# Substitutions in a minibinder against bacterial superoxide dismutase

The target is a bacterial superoxide dismutase.

Target sequence: MLKLMQLPYEYDALQPVISRETMTFHHDKHHQTYVDTANKLLEGSEYEEKECPKCLLKSIDDITDDADKKQKLINNLGGVLNHNLFWNTMQPGGSSKPVGELKEAIDKKFGSFEEFKKEFEEAGKGQFGSGWAWLVINDGELEVISTKNQDNPILEGKQAILGNDLWEHAYYLDYQNARAKYLEEWWKLVNWDVIEERYQKAGTCK

Starting minibinder sequence: DEELEALIDAFMDVLYDMEMAIMELEDAGPPPDSPEGRRNRARRALFQAGYLLFRRLAQEAERRKERRDADDQ

Computed backbone of the complex, before any changes:
Amino acid sequence: MLKLMQLPYEYDALQPVISRETMTFHHDKHHQTYVDTANKLLEGSEYEEKECPKCLLKSIDDITDDADKKQKLINNLGGVLNHNLFWNTMQPGGSSKPVGELKEAIDKKFGSFEEFKKEFEEAGKGQFGSGWAWLVINDGELEVISTKNQDNPILEGKQAILGNDLWEHAYYLDYQNARAKYLEEWWKLVNWDVIEERYQKAGTCK
Amino acid sequence: DEELEALIDAFMDVLYDMEMAIMELEDAGPPPDSPEGRRNRARRALFQAGYLLFRRLAQEAERRKERRDADDQ
């Protein structure tokens, strides 16, 4: 059975970038509902007791061949997985930039951290409607992509190490229609030590 | 106070359902300037206005909780 991840910090810990009100609504309502809906969809199946949303998404074709149910599972399992990543990759007072092997990989792929951030923000601004912008590892290479709705990059074999939630529920209370400002401010929250750890682990089956 | 919290929970459900419905309609892909597309944009505008109202309700509930906690000290 899937469980709502406990926030690794207090609800106001990401202020002033993300308000307590947003964290309360986003975690306690949106994330909880993705968990509850995913569990409801798996109820009575051989997958009901599974706890790994990523493993379930990788096995989605084994769980059901019903297109409507599959889409609902993709939305809700993706919602669980994506928000687990989102909470875990931010920190109060946040690190400012990558170091170590990830820094070298970013410099090699994008030219610089600033050029990487520019490409990431363009992907986020360019994602029409609800979705996510991602830094992923695809066959050993870093890549910036966006996905619609709650589609997780693992559906295409890409491993996300960083993601930004572009759904209006993530930013509208704080930033209204200014998605670009939300993206710009959000970098202050990114925990680059965690992103480095995710980068190191991307070649394993976890 | 319980009535305000119940109202906020119900309004959270409404906003969640509106966001999901808007996502499904946009995913179906009507052109933005078609009659269907304009109706979806109107629904999104109402949803966005709903967030502003929700923010005011949530702030009021927080103020009431803070007053209760201060009084209990």
């Amino acid at each position: 059975m899937l469980k709502l991840m406990q926030l690794p910090y207090e609800y106001d810990a990401l202020q002033p970038v993300i308000s307590r009100e947003t964290m309360t609504f986003h975690h306690d309502k949106h994330h909880q509902t993705y968990v509850d809906t995913a569990n409801k969809l798996l109820e009575g199946s051989e997958y009901e007791e599974k706890e790994c949303p990523k493993c379930l998404l990788k096995s989605i074709d084994d769980i059901t061949d019903d297109a409507d149910k599959k889409q609902k599972l993709i939305n809700n399992l993706g919602g669980v997985l994506n928000h687990n990543l989102f909470w875990n990759t931010m920190q109060p007072g946040g690190s400012s930039k990558p170091v170590g092997e990830l820094k070298e990989a970013i410099d090699k792929k994008f030219g610089s951290f600033e050029e990487f951030k520019k490409e990431f923000e363009e992907a986020g601004k360019g994602q029409f409607g609800s979705g996510w912008a991602w830094l992923v590892i695809n066959d050993g290479e870093l890549e910036v992509i966006s996905t619609k709705n709650q589609d997780n990059p693992i559906l295409e074999g890409k491993q996300a190490i960083l993601g930004n939630d572009l759904w209006e529920h993530a930013y509208y209370l704080d930033y209204q229609n200014a998605r670009a400002k939300y993206l710009e401010e959000w970098w202050k929250l990114v925990n680059w030590d965690v992103i480095e750890e995710r980068y190191q682990k991307a070649g394993t089956c976890k | 106070d319980e009535e305000l919290e119940a109202l906020i929970d119900a309004f959270m459900d409404v906003l969640y359902d509106m966001e999901m419905a808007i996502m499904e309609l946009e995913d179906a892909g009507p052109p933005p300037d078609s009659p269907e597309g304009r109706r979806n944009r109107a629904r999104r505008a109402l949803f966005q206005a709903g967030y502003l109202l929700f923010r005011r309700l949530a702030q009021e509930a927080e103020r009431r909780k803070e007053r209760r906690d201060a009084d209990d000290q």

All structures and binding effects described here are computed predictions, not measurements.

## 1. What does Q48R+F54Y do?

Both positions lie on the binder's second helix. Q48 hydrogen-bonds to the target's E168 and rests against its Y172, while F54 touches target residues F25 and L173.

The pair ranks far better than the start and becomes the reference, the design on which further steps build. R48 forms a salt bridge with E168 and still touches Y172. Y54 keeps the old ring's contacts, leans on target E21 and hydrogen-bonds to its backbone. Elsewhere, binder D27 loses a salt bridge to target K148. The new charge pair and the added hydroxyl are both plausible contributors, but this step cannot separate them.

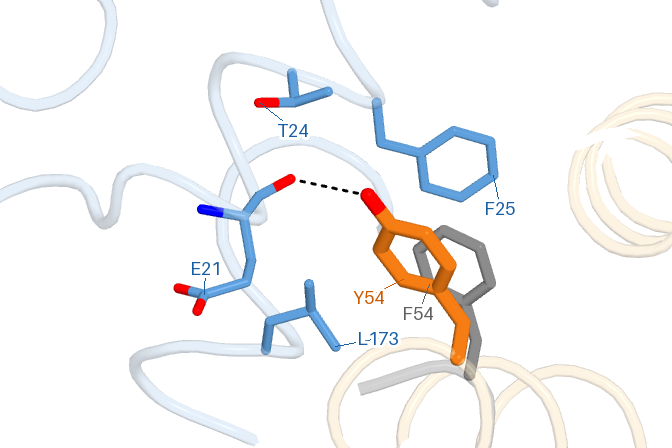
F54Y beside target E21, T24, F25 and L173, with the old side chain gray, the new one orange and the target's residues blue. These views use one predicted model apiece and draw its polar contacts as dashes; the text follows the consensus of the predictions, so the two can differ.

## 2. How does E19D fare?

E19, on the binder's first helix, hydrogen-bonds to the target's H30 and H169, including the backbone of H169, and lies against its W167.

The substitution is predicted to impair binding severely, so E19 stays. The variant cannot be placed reliably on the target. Aspartate has the same charge but is one carbon shorter, which suggests that the carboxylate needs glutamate's reach to meet the histidines.

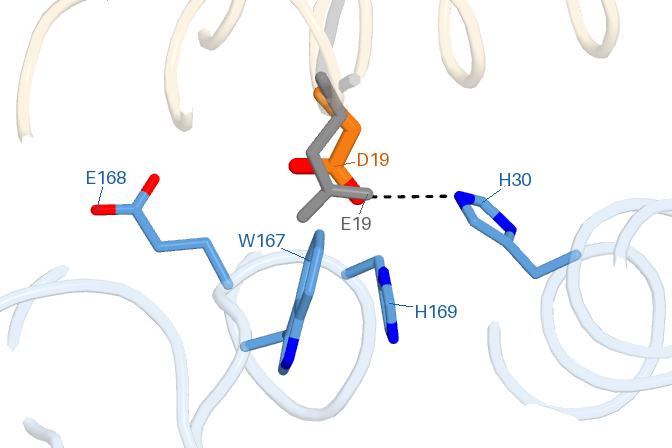
E19D with target H30, W167, E168 and H169.

## 3. What happens with L52G?

L52, on the binder's second helix, only grazes the target's L173.

The change is predicted to be neutral, and the reference keeps leucine. G52 makes no consistent target contact. Elsewhere, some first-helix packing is lost, while binder D9 and R55 gain salt bridges to target K29 and D174, respectively. The leucine probably sits too far toward the edge to contribute much.

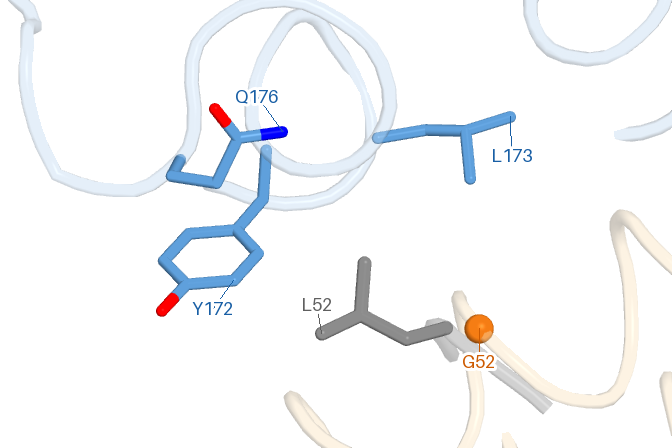
L52G near target Y172, L173 and Q176.

## 4. What is the effect of R44Q?

R44, on the binder's second helix, lies against the target's E168 and forms a salt bridge with it.

The modelled interaction gets weaker, and arginine is retained. Q44 hardly reaches E168. A shorter, uncharged side chain gives up the attraction to this acidic residue, which is the likely cost.

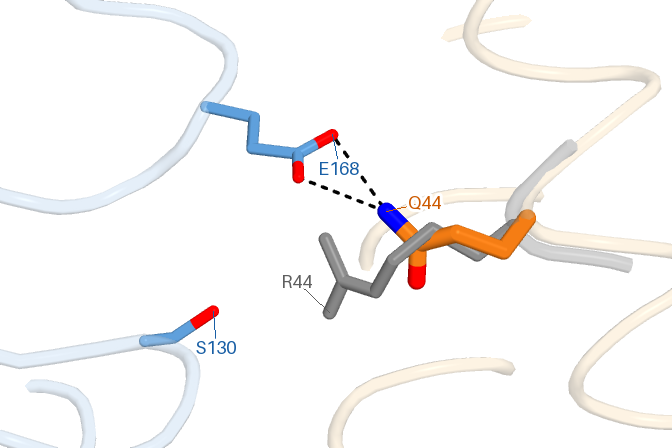
R44Q alongside target S130 and E168.

## 5. Where does M23Q rank?

M23, on the binder's first helix, sits against the target's N149 and W167.

This variant ranks better and becomes the reference. Q23 keeps the W167 contact and hydrogen-bonds to target S130 and N149. Glutamine is similar in length to methionine, so it can probably fill the same space while offering an amide to these polar neighbours.

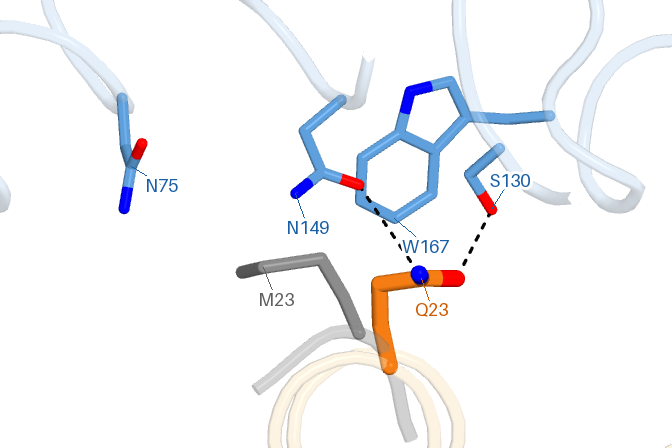
M23Q among target N75, S130, N149 and W167.

## 6. What does R55F change?

In the reference, R55 on the second helix touches the target's E21 and L173 and hydrogen-bonds to the L173 backbone.

The substitution is predicted to improve binding and is carried forward. F55 touches the same residues without the hydrogen bond. A fairly rigid aromatic ring may cover the leucine and the carbon stem of E21 better than a flexible, charged arginine does.

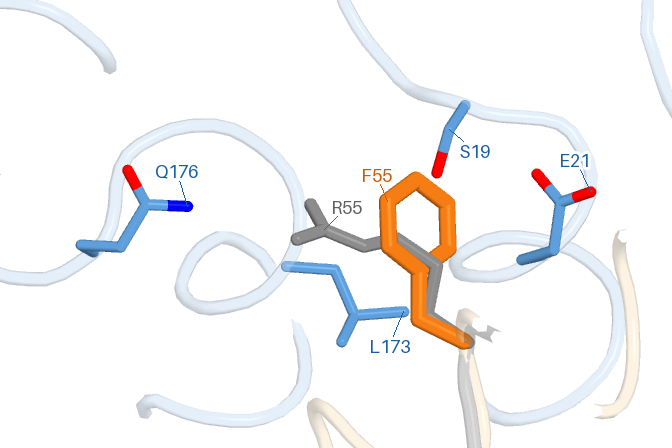
R55F with target S19, E21, L173 and Q176.

## 7. How does Y54H compare?

The binder's Y54 nestles against target E21, F25 and L173 and hydrogen-bonds to the E21 backbone.

The histidine variant is expected to be a much weaker binder, so tyrosine remains. H54 has no lasting contact with the target, and binder E62 also loses touch with target R20. The smaller, more polar ring seems unable to cover the hydrophobic patch or reach the backbone beyond it.

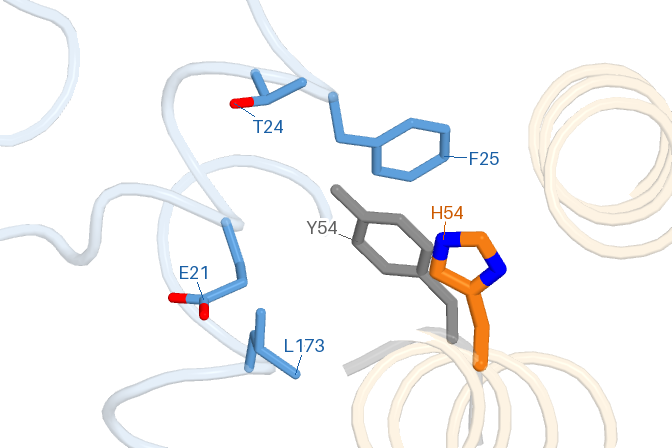
Y54H beside target E21, T24, F25 and L173.

## 8. What comes of Q59N+E62D?

Farther along the binder's second helix, Q59 just brushes the target's E21, and E62 rests against its R20. Each substitution removes one carbon.

Together they rank worse, and neither is kept. N59 still only brushes E21. D62 forms a salt bridge with R20 but also lies near the negatively charged E21. Repulsion may outweigh the new bridge, although the result cannot be assigned to either substitution alone.

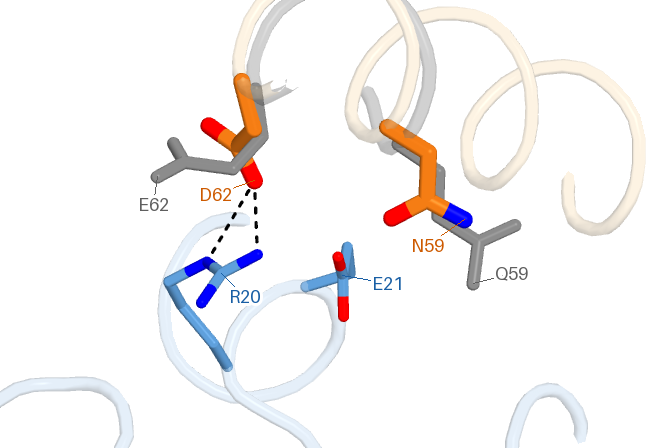
Q59N+E62D with target R20 and E21.

## 9. What does M12Y do?

M12, on the binder's first helix, touches the target's F25.

Tyrosine here is predicted to be strongly deleterious, leaving the reference unchanged. Y12 still meets F25 and also reaches target K29, so the contacts do not explain the result. One possibility is that a bulky ring fits this spot less easily than flexible methionine.

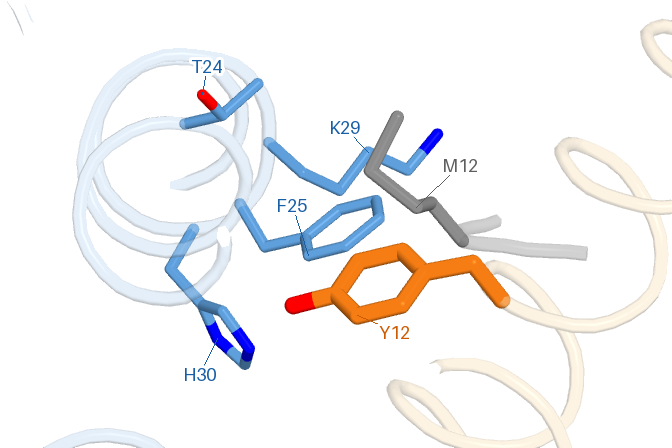
M12Y near target T24, F25, K29 and H30.

## 10. How does Y51T+F55Y fare?

Y51, on the binder's second helix, sits among target F25, H169, Y172 and L173 and hydrogen-bonds to the H169 backbone. One turn along, binder F55 touches target E21 and L173.

The modelled interaction gets much weaker, and the pair is dropped. Y55 preserves the contacts of phenylalanine, whereas T51 retains only L173. That points to small threonine leaving the tyrosine's space unfilled, though this step alone does not isolate the cause.

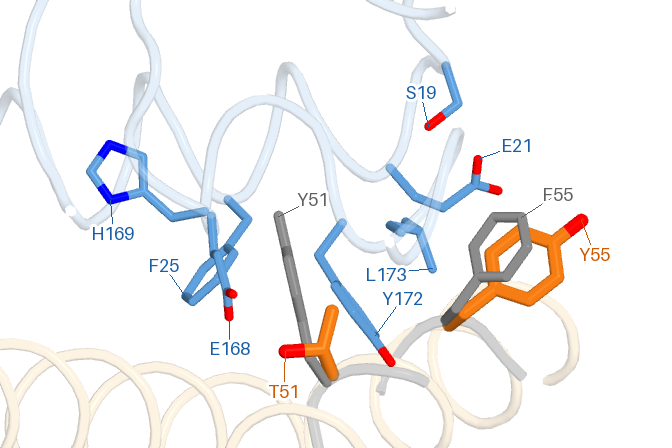
Y51T+F55Y with target S19, E21, F25, E168, H169, Y172 and L173.

## 11. What happens with R48K?

The binder's R48 forms a salt bridge with target E168 and lies against target Y172.

Lysine ranks far worse, so arginine stays. No dependable bound arrangement emerges for the variant. Positive charge alone appears insufficient: arginine's flat guanidinium group can pair with a carboxylate while resting on an aromatic ring, a combination that lysine may not reproduce.

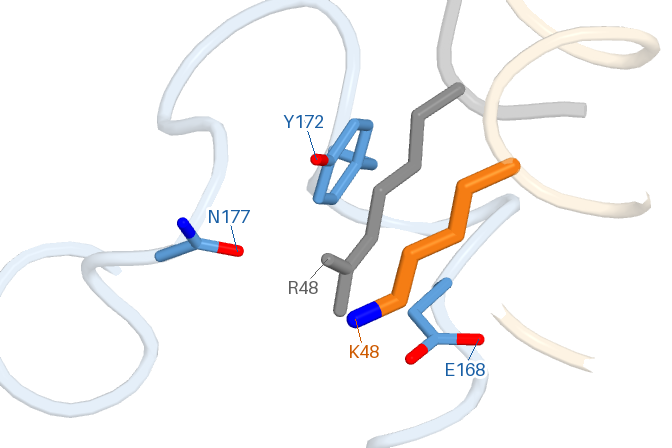
R48K beside target E168, Y172 and N177.

## 12. What is the effect of E62Y?

The binder's E62 leans on the target's R20.

The substitution is predicted to impair binding greatly and is not adopted. The variant's position on the target is uncertain, so its contacts offer no explanation. Losing a negative charge near R20 could matter, as could the bulk of the ring.

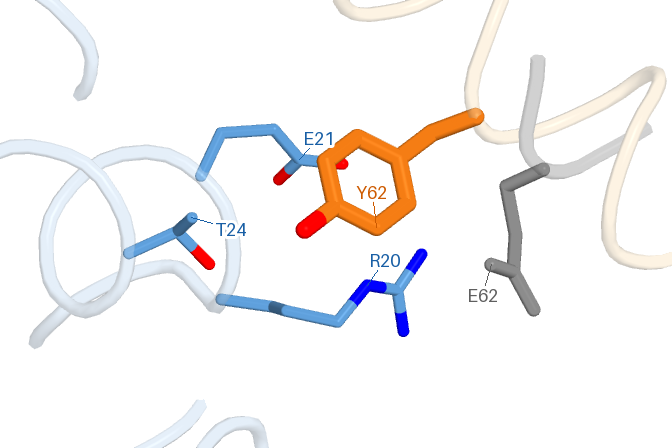
E62Y laid onto the reference's pose, with target R20, E21 and T24.

## 13. Where does R48E rank?

This step reverses the charge of binder R48, which pairs with the target's E168 and touches its Y172.

The variant ranks far worse, and the reference again keeps R48. The modelled complex is too uncertain for new contacts to be read. Glutamate would remove the salt bridge and set one negative charge beside another, making repulsion from E168 a likely factor.

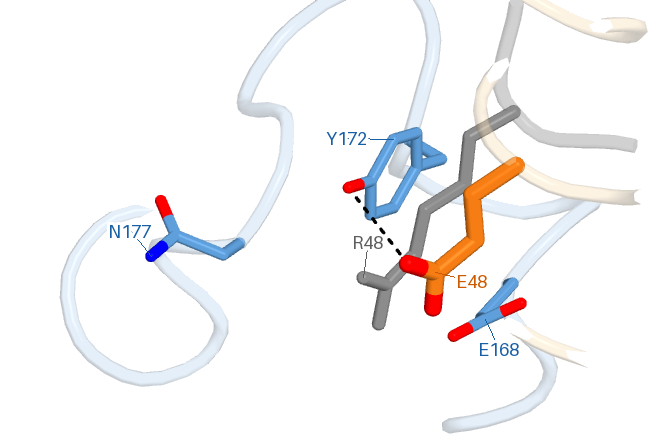
R48E beside target E168, Y172 and N177.

## 14. What does F55Y do on its own?

Binder F55 rests against target E21 and L173, and this time Y51 is left in place.

The added hydroxyl is predicted to be neutral, and F55 remains in the reference. Y55 touches the same residues, suggesting that the ring is what counts here. This also implicates Y51T as the main source of the loss in step 10.

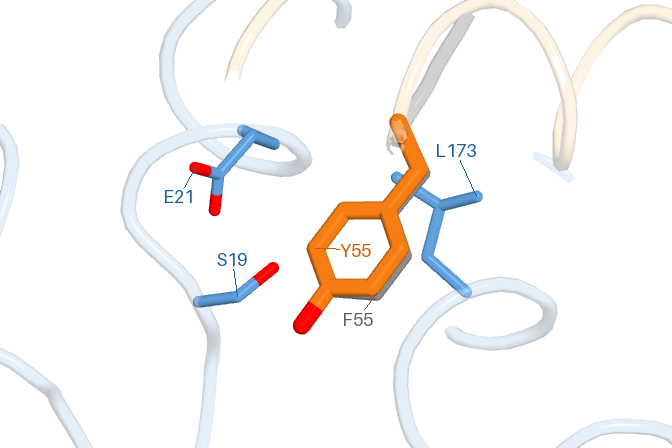
F55Y near target S19, E21 and L173.

## 15. How does Y51F compare?

The ring of binder Y51 contacts target F25, H169, Y172 and L173, while its hydroxyl bonds to the H169 backbone.

With phenylalanine, the design is expected to be a weaker binder, so Y51 is kept. F51 preserves the ring contacts but lacks the hydrogen bond, which probably accounts for the drop. The larger loss in the threonine-containing variant suggests that ring and hydroxyl each contribute.

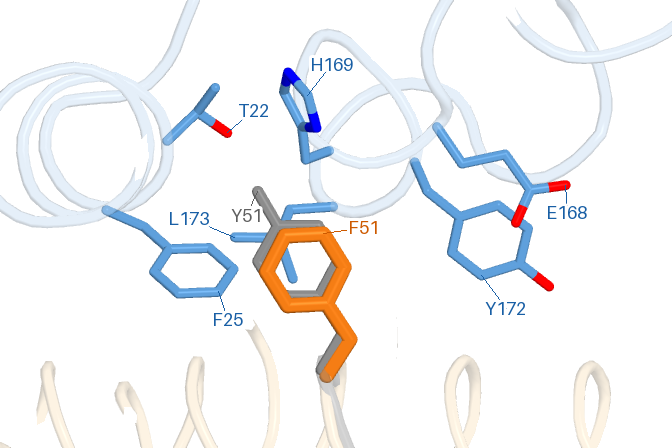
Y51F among target T22, F25, E168, H169, Y172 and L173.

## 16. What comes of Y54D?

Binder Y54 covers target F25 and L173 and engages target E21 through packing and a backbone hydrogen bond.

Aspartate is predicted to be highly deleterious and is not carried forward. D54 finds no stable partner on the target. The binder's first helix also loses contacts, including the hydrogen bond from E19 to target H30. A short, negative side chain is probably a poor match for a hydrophobic patch bordered by a glutamate.

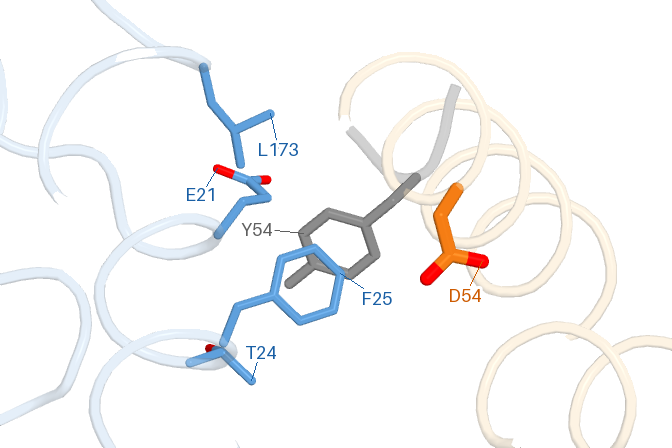
Y54D beside target E21, T24, F25 and L173.

## What this target wants from a binder

The best design overall is the reference from step 6. It carries M23Q+Q48R+F54Y+R55F and ranks far better than the start, with a confidently predicted interface.

Final sequence: DEELEALIDAFMDVLYDMEMAIQELEDAGPPPDSPEGRRNRARRALFRAGYLLYFRLAQEAERRKERRDADDQ

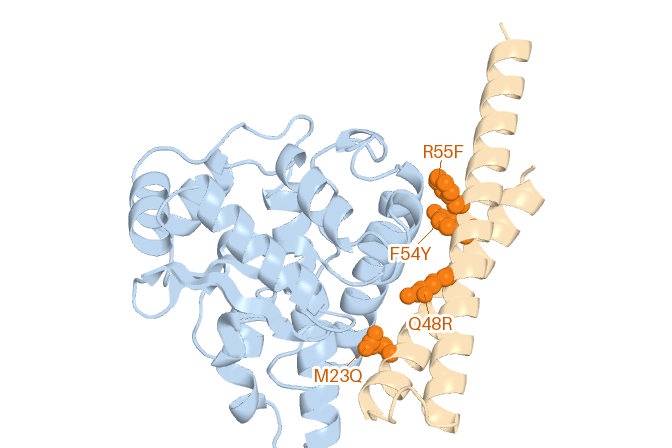
The whole final complex, with the target pale blue, the binder pale orange and the side chains that differ from the start as orange spheres.

The predictions favor a cluster of aromatic rings on the binder's second helix, covering the target surface around F25 and L173. Tyrosine suits positions 51 and 54, where it both packs and hydrogen-bonds to the target's backbone. At 55, phenylalanine and tyrosine do about equally well. On the same helix, arginines at 44 and 48 are favored opposite target E168.

On the first helix, the predictions favor polar groups with enough reach: glutamate at 19 for target H30 and H169, and glutamine at 23 for target S130 and N149. Both also rest against target W167. Binder M12 and E62 are best retained among the options tried, while position 52 tolerates losing its side chain.

The predictions argue against shrinking the rings at 51 and 54, introducing tyrosine at 12 or 62, or placing an acid at 48. They also caution against treating residues of equal charge as interchangeable, since E19D and R48K each preserve charge yet are predicted to weaken binding sharply.